# Substitutions in a nanobody against IscA

The target was the Fe-S cluster assembly iron-binding protein IscA from a Chloroflexota bacterium.

Target sequence: MVQITERASTELRRLLTDHFARPQQGVRLRLNDAGDLAMTIDVPHAGDSIIRRDNLPVLIVDGRLAARLAQRVLDYPAESGTGGGFSLRWRTSEQPQQ

Starting nanobody, numbered sequentially along the chain: QVQLVETGGGLVQAGGSLRLSCATSGFTFSSYLMGWYRQAPGKERELVASIINEGRTEYADSVKGRFTISRDNAKNTISLEMNSLKPDDTAVYYCNIYIVSEDGGDNWGQGTQVTVSS

Co-folded model of the target and the binder:
Amino acid sequence: MVQITERASTELRRLLTDHFARPQQGVRLRLNDAGDLAMTIDVPHAGDSIIRRDNLPVLIVDGRLAARLAQRVLDYPAESGTGGGFSLRWRTSEQPQQ
Amino acid sequence: QVQLVETGGGLVQAGGSLRLSCATSGFTFSSYLMGWYRQAPGKERELVASIINEGRTEYADSVKGRFTISRDNAKNTISLEMNSLKPDDTAVYYCNIYIVSEDGGDNWGQGTQVTVSS
């Protein structure tokens, strides 16, 4: 399962509130046709990996994608001027040699 | 590589209309979480309109019935139609599409100024 930083957790919860999510909804990571990760709002389904905070879904990833992201960390680094964005980085000890 | 460019802002009299557009590039436009935010001087950025899964839309109470968000997947654009504008709608308007990048790039454009005179 992908790991998330506290900054990413905070911003995911703000995103859910901003976009009027119900308590059982979390942010789903989805891989598009071009290979980009995108976010949407969804409920958990069977086979999903789920990161929870305060017993509520925060991040939802299907089992196949969760396996592909097992060595990654979702973060929300701050950016000056225009705000931040979500980034996906490697865990420090798990970086690929490519 | 993801780019967002807001256009369509300007000066308008109260009761008037504007249509904002957000041109997007650097990704495949599909079922993403999308929104329009605004920020007035001295205030926090607030979401005013959202497109959620499968095109469901949500609006802040302050703009409900006056603003309409839409998307055109063929043109990779998101639009905000604003009617019955009020001085309190004066703000910089930003579009946002939530994409995760390997480089941690911003999901925000520069915004477009909307000024509503009384």

Every structure and change in binding described here was computed, and none was measured.

1. The predicted affinity conferred by S50I and I99Y roughly equaled that of the starting design, which remained the current lead. In CDR2, I50 still packed against target H19 but lacked serine's hydrogen bond to it, a loss that seemed affordable. Position 99 in CDR3 only grazed the target with either side chain.

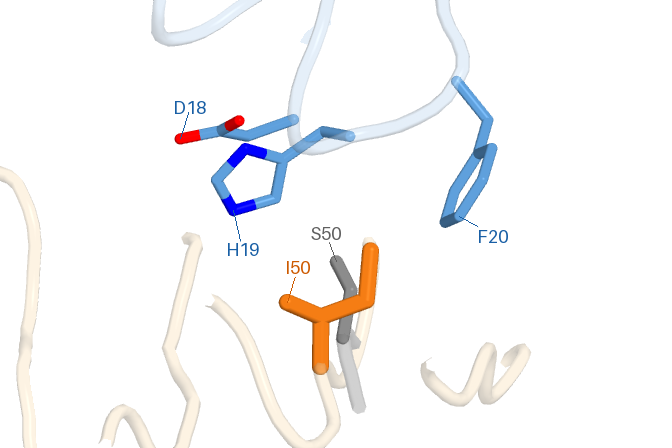
S50I beside target D18, H19 and F20, with the old side chain gray, the new one orange and target residues blue. Here and below, any dashes link polar atoms that lie close in one sampled model; the text follows the consensus of the predictions, so the two can differ.

2. With S50G, S101D and G104T, predicted affinity was essentially unchanged. G50 and T104 made no steady contact. D101 in CDR3 kept the hydrogen bonds to target F86 and L88, which ran backbone to backbone and so needed no particular side chain.

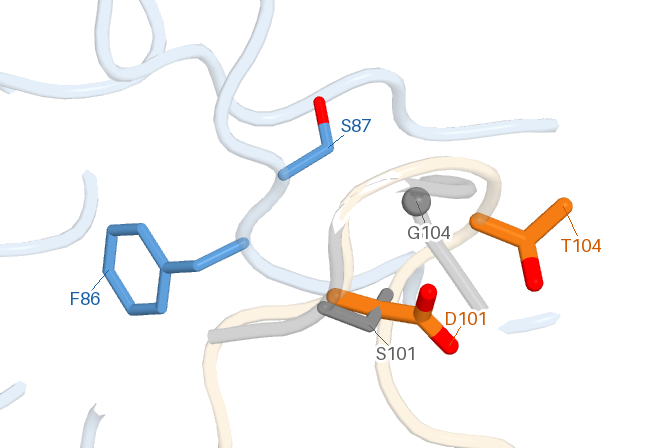
S101D and G104T near target F86 and S87.

3. The modelled interaction between the target and the L33F, S50A, Y98F mutant was about the same. F33 in CDR1 covered target L15, H19 and I41 as leucine had. Neither A50 nor F98 in CDR3 had a hydroxyl to bond with target H19, but new CDR3 bonds to the backbone of target G84 may have compensated.

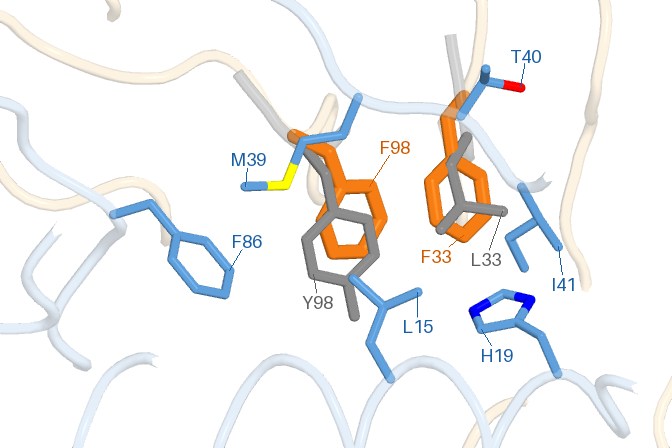
L33F and Y98F among target L15, H19, M39 and I41.

4. When T28Y and V100F were introduced, the complex was predicted to be about as tight as before. Y28 in CDR1 reached target A34. F100 in CDR3 fitted the hydrophobic patch around target L37, M39, L74 and F86 and reached L29, but lost valine's backbone bond to L37, perhaps an even trade.

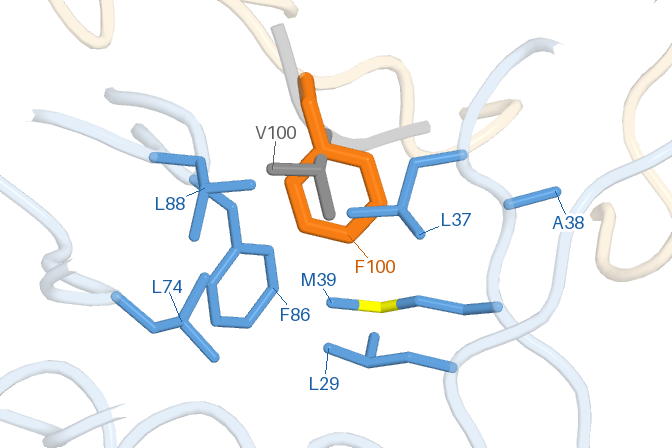
V100F among target L29, L37, M39, L74 and F86.

5. The predicted affinity conferred by Y98E, E102R and D106G, all in CDR3, trailed far behind the current lead's. No reliable pose emerged, so the earlier contacts were the only guide. Y98 had rested on greasy target L15 and M39, awkward neighbors for a charge, and E102 had formed a salt bridge with target R72, which arginine would be expected to repel.

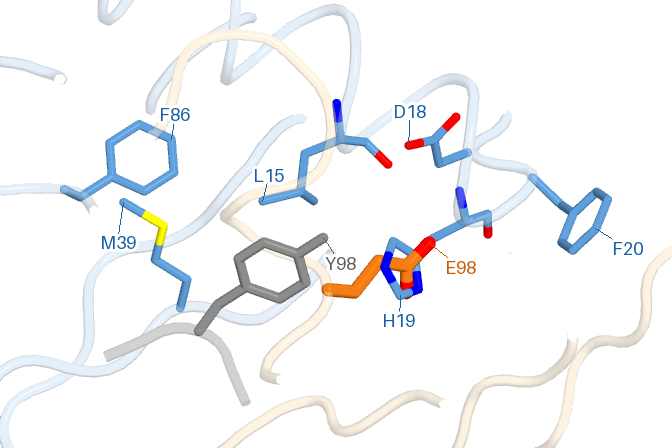
Y98E laid onto the earlier pose, near target L15, H19 and M39.

6. After F27L, T28Y and G35R in CDR1, predicted affinity was reduced. Positions 27 and 28 made little contact, while R35 pressed against target H19. The nanobody's Y98 lost its hydrogen bonds to target H19 and M39, suggesting that the bulky arginine crowded it.

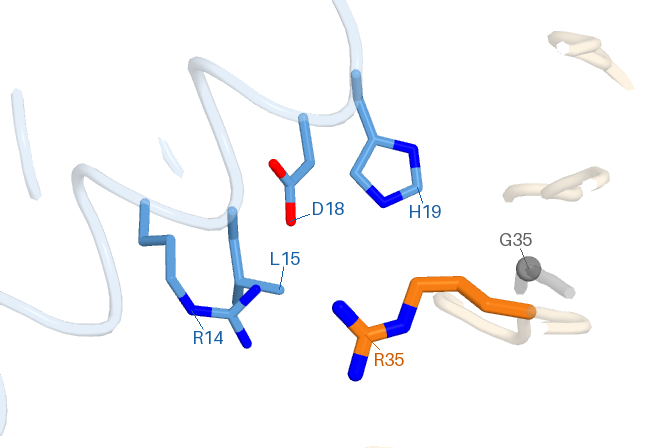
G35R beside target R14, L15, D18 and H19.

7. The modelled interaction between the target and the S50T, Y98H mutant benefited, making it the current lead. T50 kept the hydrogen bond to target H19 and added packing on F20, as suits a hydroxyl paired with a methyl group. The smaller H98 retained target L15 and the backbone bond to M39. Further along CDR3, N107 engaged target G85 and F86. Neither substitution was tested alone.

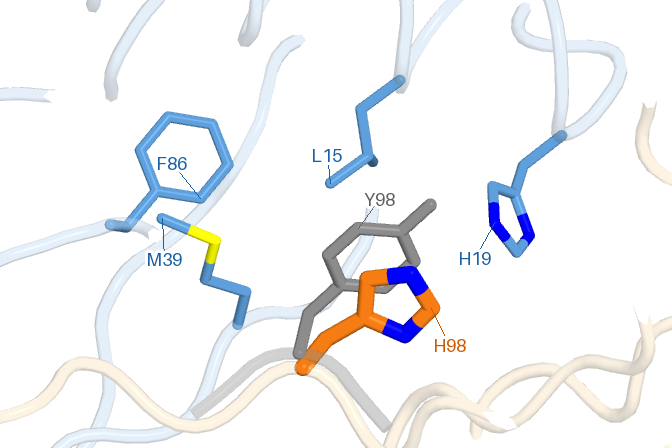
Y98H near target L15, H19, M39 and F86.

8. When L33N and T50H were introduced, the predicted complex was far weaker, and the mutant could not be placed confidently. L33 had packed on target L15, H19 and I41, a largely nonpolar surface that probably suited asparagine poorly. Histidine may also have been too large for threonine's place beside target H19.

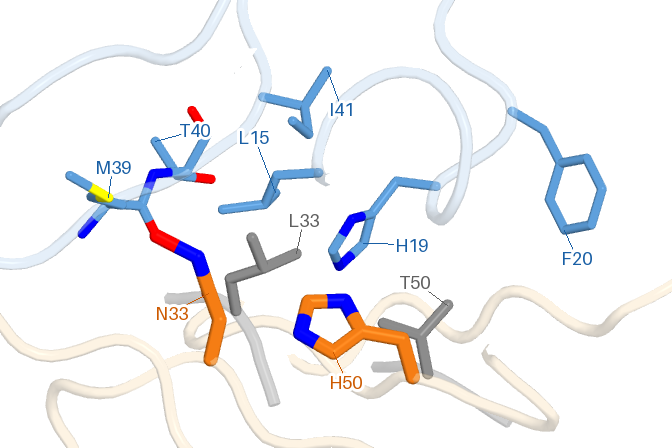
L33N and T50H with target L15, H19, F20 and I41.

9. The predicted affinity conferred by H98L, S101Y and D106S fell far below the current lead's. L98 added packing on target M39, but Y101 lost the backbone bond to target F86, and S106 lost aspartate's bonds to target T82 and G84. The nanobody's N107 also let go, so a loosened hold on this glycine-rich target loop was a plausible cause.

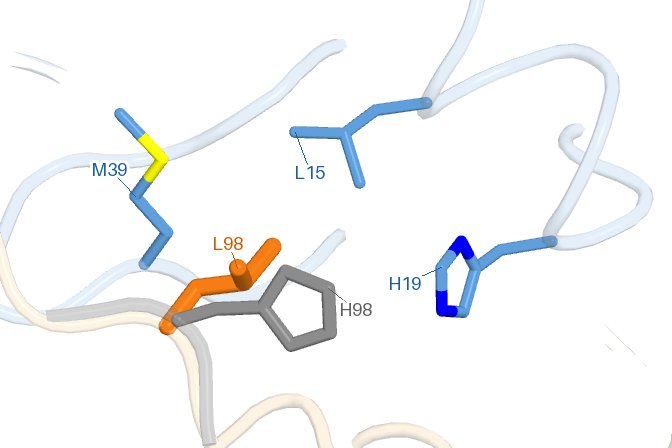
H98L beside target L15, H19 and M39.

10. Following N53V and D106G, predicted affinity dropped. V53 in CDR2 could not replace asparagine's hydrogen bond to target T40. G106 gave up the bonds to target T82 and G84, and the neighboring N107 again lost target G85 and F86. Either substitution could have been responsible.

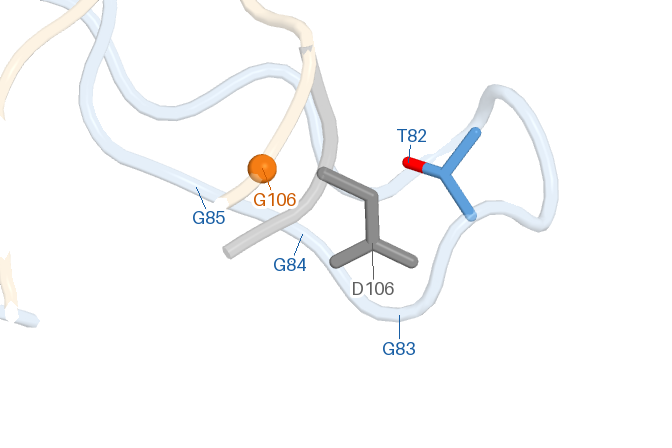
D106G beside the target loop from T82 to G85.

11. The modelled interaction between the target and the I52V, I99L, N107K mutant suffered greatly. V52 in CDR2 remained peripheral, and L99 packed on target D36 and A38 as before. K107, however, lost all of asparagine's contacts with target G84, G85 and F86. The short amide probably suited that exposed backbone better than a long, flexible lysine.

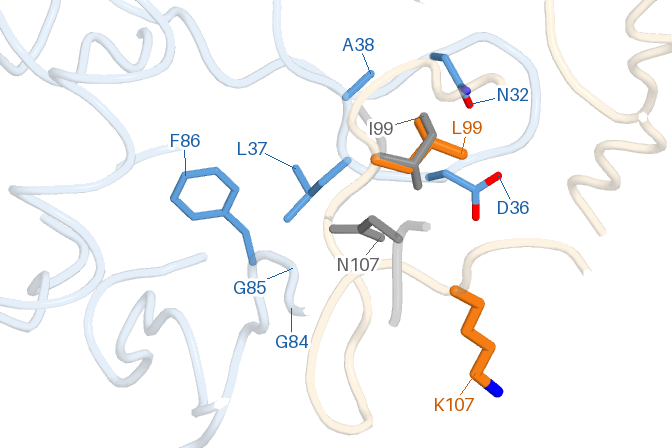
I99L and N107K with target D36, A38 and G84 to F86.

12. When Y32T, L33S and E102K were introduced, the predicted complex was much weaker, with no trustworthy pose. The ring of Y32 in CDR1 had covered target R30, N32, A38 and T40, more than threonine was likely to reach. Position 33 again turned polar, and position 102 again turned positive opposite target R72. Any of these could have contributed.

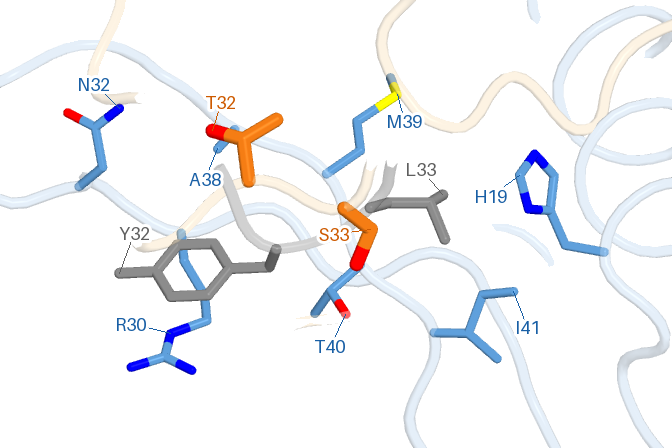
L33S and Y32T laid onto the earlier pose, near target H19, R30, N32, A38 and I41.

13. The predicted affinity conferred by S30K, E58V and S101Y exceeded the current lead's, and all three were carried forward. K30 in CDR1 formed a salt bridge with target D33, and nonpolar V58 in CDR2 packed on target H19 as well as F20. These gains may have outweighed several losses, including the backbone bond from position 101 to target F86.

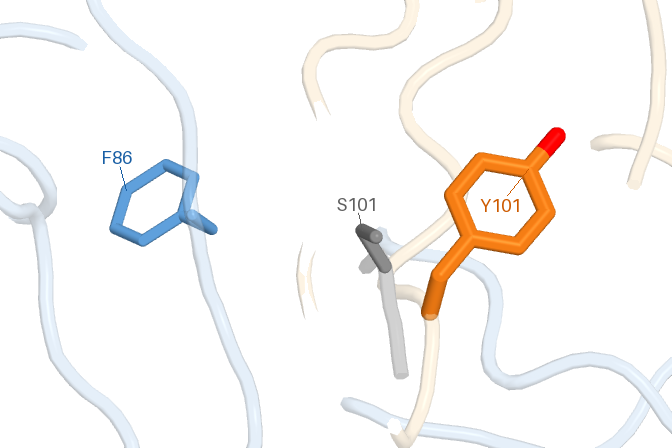
S101Y beside target F86.

14. With S31G, H98L and D106S, predicted affinity was sharply reduced. G31 in CDR1 gained a backbone bond to target T40, L98 packed on target L15 and M39, and position 106 stayed marginal. Elsewhere, the nanobody's E44 lost a salt bridge with target R14, and its L33 left target L15. These mixed changes did not explain so large a fall.

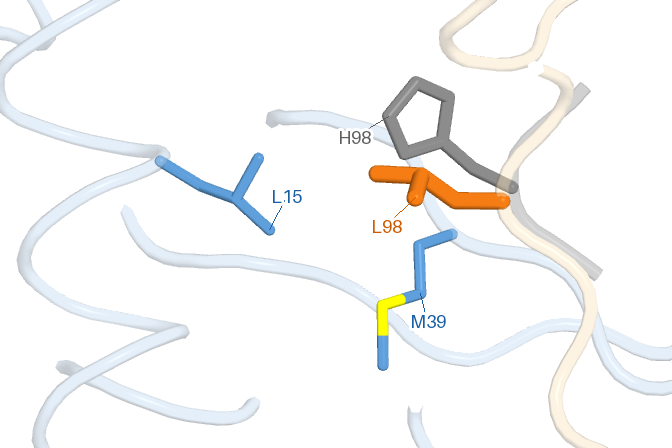
H98L beside target L15 and M39.

15. The modelled interaction between the target and the H98L, D103N, D106S mutant benefited, and it became the current lead. L98 packed between hydrophobic target L15 and F86, S106 rested on target T82, and Y101 gained backbone bonds to target F86 and S87. N103 hardly met the target. Only positions 31 and 103 distinguished this mutant from the previous one, so the value of L98 and S106 apparently depended on their surroundings.

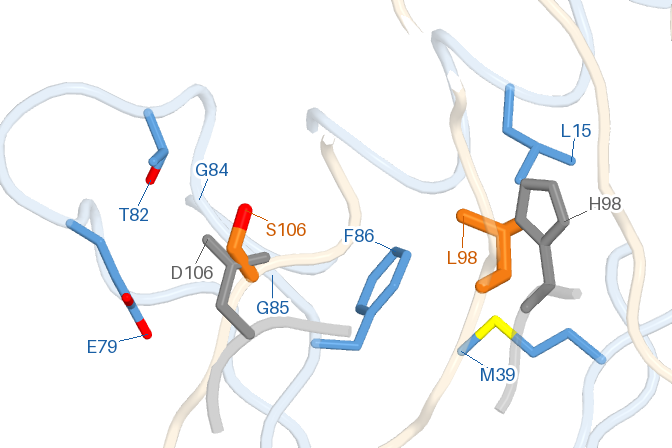
H98L and D106S with target L15, M39, T82 and F86.

16. When Y59R and G104E were introduced, the predicted complex was far weaker. Neither R59 in CDR2 nor E104 in CDR3 made steady contact, yet the pose shifted and Y101 lost its bond to target S87. The glycine may have helped shape CDR3, but threonine had been tolerated there, and the cause remained unclear.

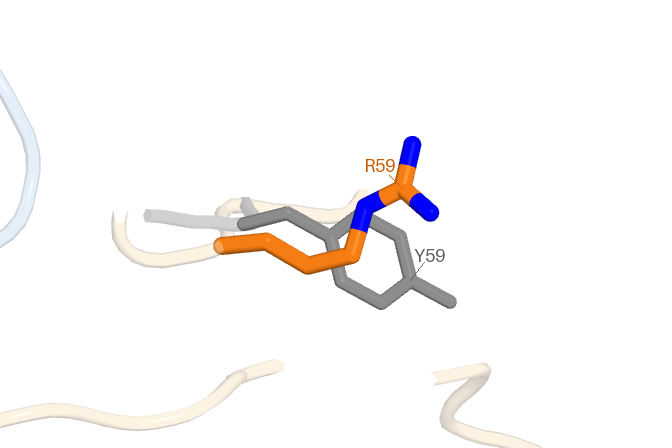
Y59R, with no target residue close enough to draw.

17. The predicted affinity conferred by S31E, N53D and N107D trailed the current lead's. E31 gained a salt bridge with target R30 but sat near the like charge of target D33, while position 53 stayed marginal. D107 lost the bonds to target G84 and F86, perhaps because aspartate's side chain, unlike asparagine's, cannot donate a hydrogen bond.

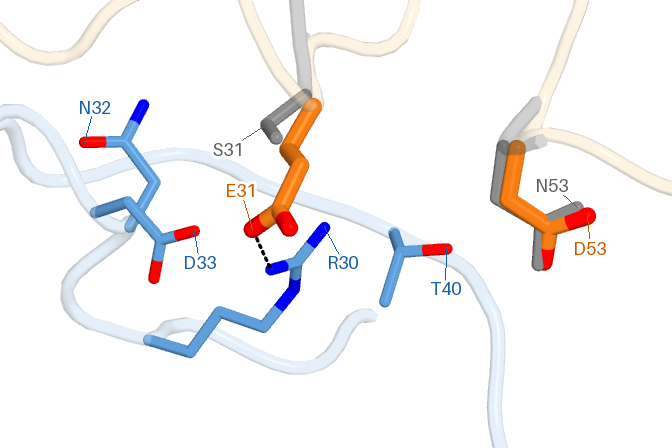
S31E and N53D near target R30, N32, D33 and T40.

18. After L98E, I99V and S106D, predicted affinity was greatly reduced. E98 regained a backbone bond to target M39 but lost F86 and put a charge against nonpolar L15, probably at a cost. V99 barely met the target, and D106 lost serine's packing on target T82.

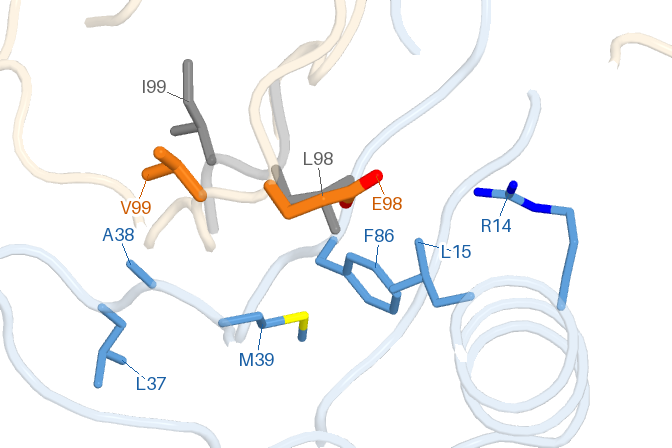
L98E and I99V near target L15, L37, M39 and F86.

The best design overall was mutant 15, predicted to bind far better than the start. It carried S30K, S50T, E58V, Y98L, S101Y, D103N and D106S.

Final sequence: QVQLVETGGGLVQAGGSLRLSCATSGFTFKSYLMGWYRQAPGKERELVATIINEGRTVYADSVKGRFTISRDNAKNTISLEMNSLKPDDTAVYYCNILIVYENGGSNWGQGTQVTVSS

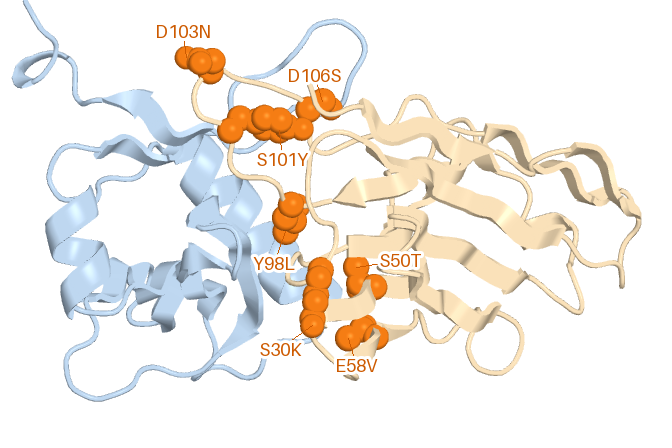
The final complex, with the target pale blue, the nanobody pale orange and the substituted side chains as orange spheres.

Because substitutions always came in groups, preferences at single positions were inferences. Around target D18, H19 and F20, the predictions favored a small hydroxyl-bearing residue at nanobody position 50, nonpolar packing from L47, I52 and V58, and a hydrogen bond from Y37. They favored an uncharged side chain at 98 against target L15 and F86, a hydrophobic one at 100 against target L37, and an aromatic ring at 32 over target A38.

Along the rest of CDR3, they favored backbone pairing from position 101 to target F86 and L88, glutamate at 102 opposite target R72, and N107 and the adjoining W108 against the target's glycine-rich loop. They disfavored mutants with a polar residue at 33, arginine at 35, glutamate at 98, a positive charge at 102, or a charged replacement for N107.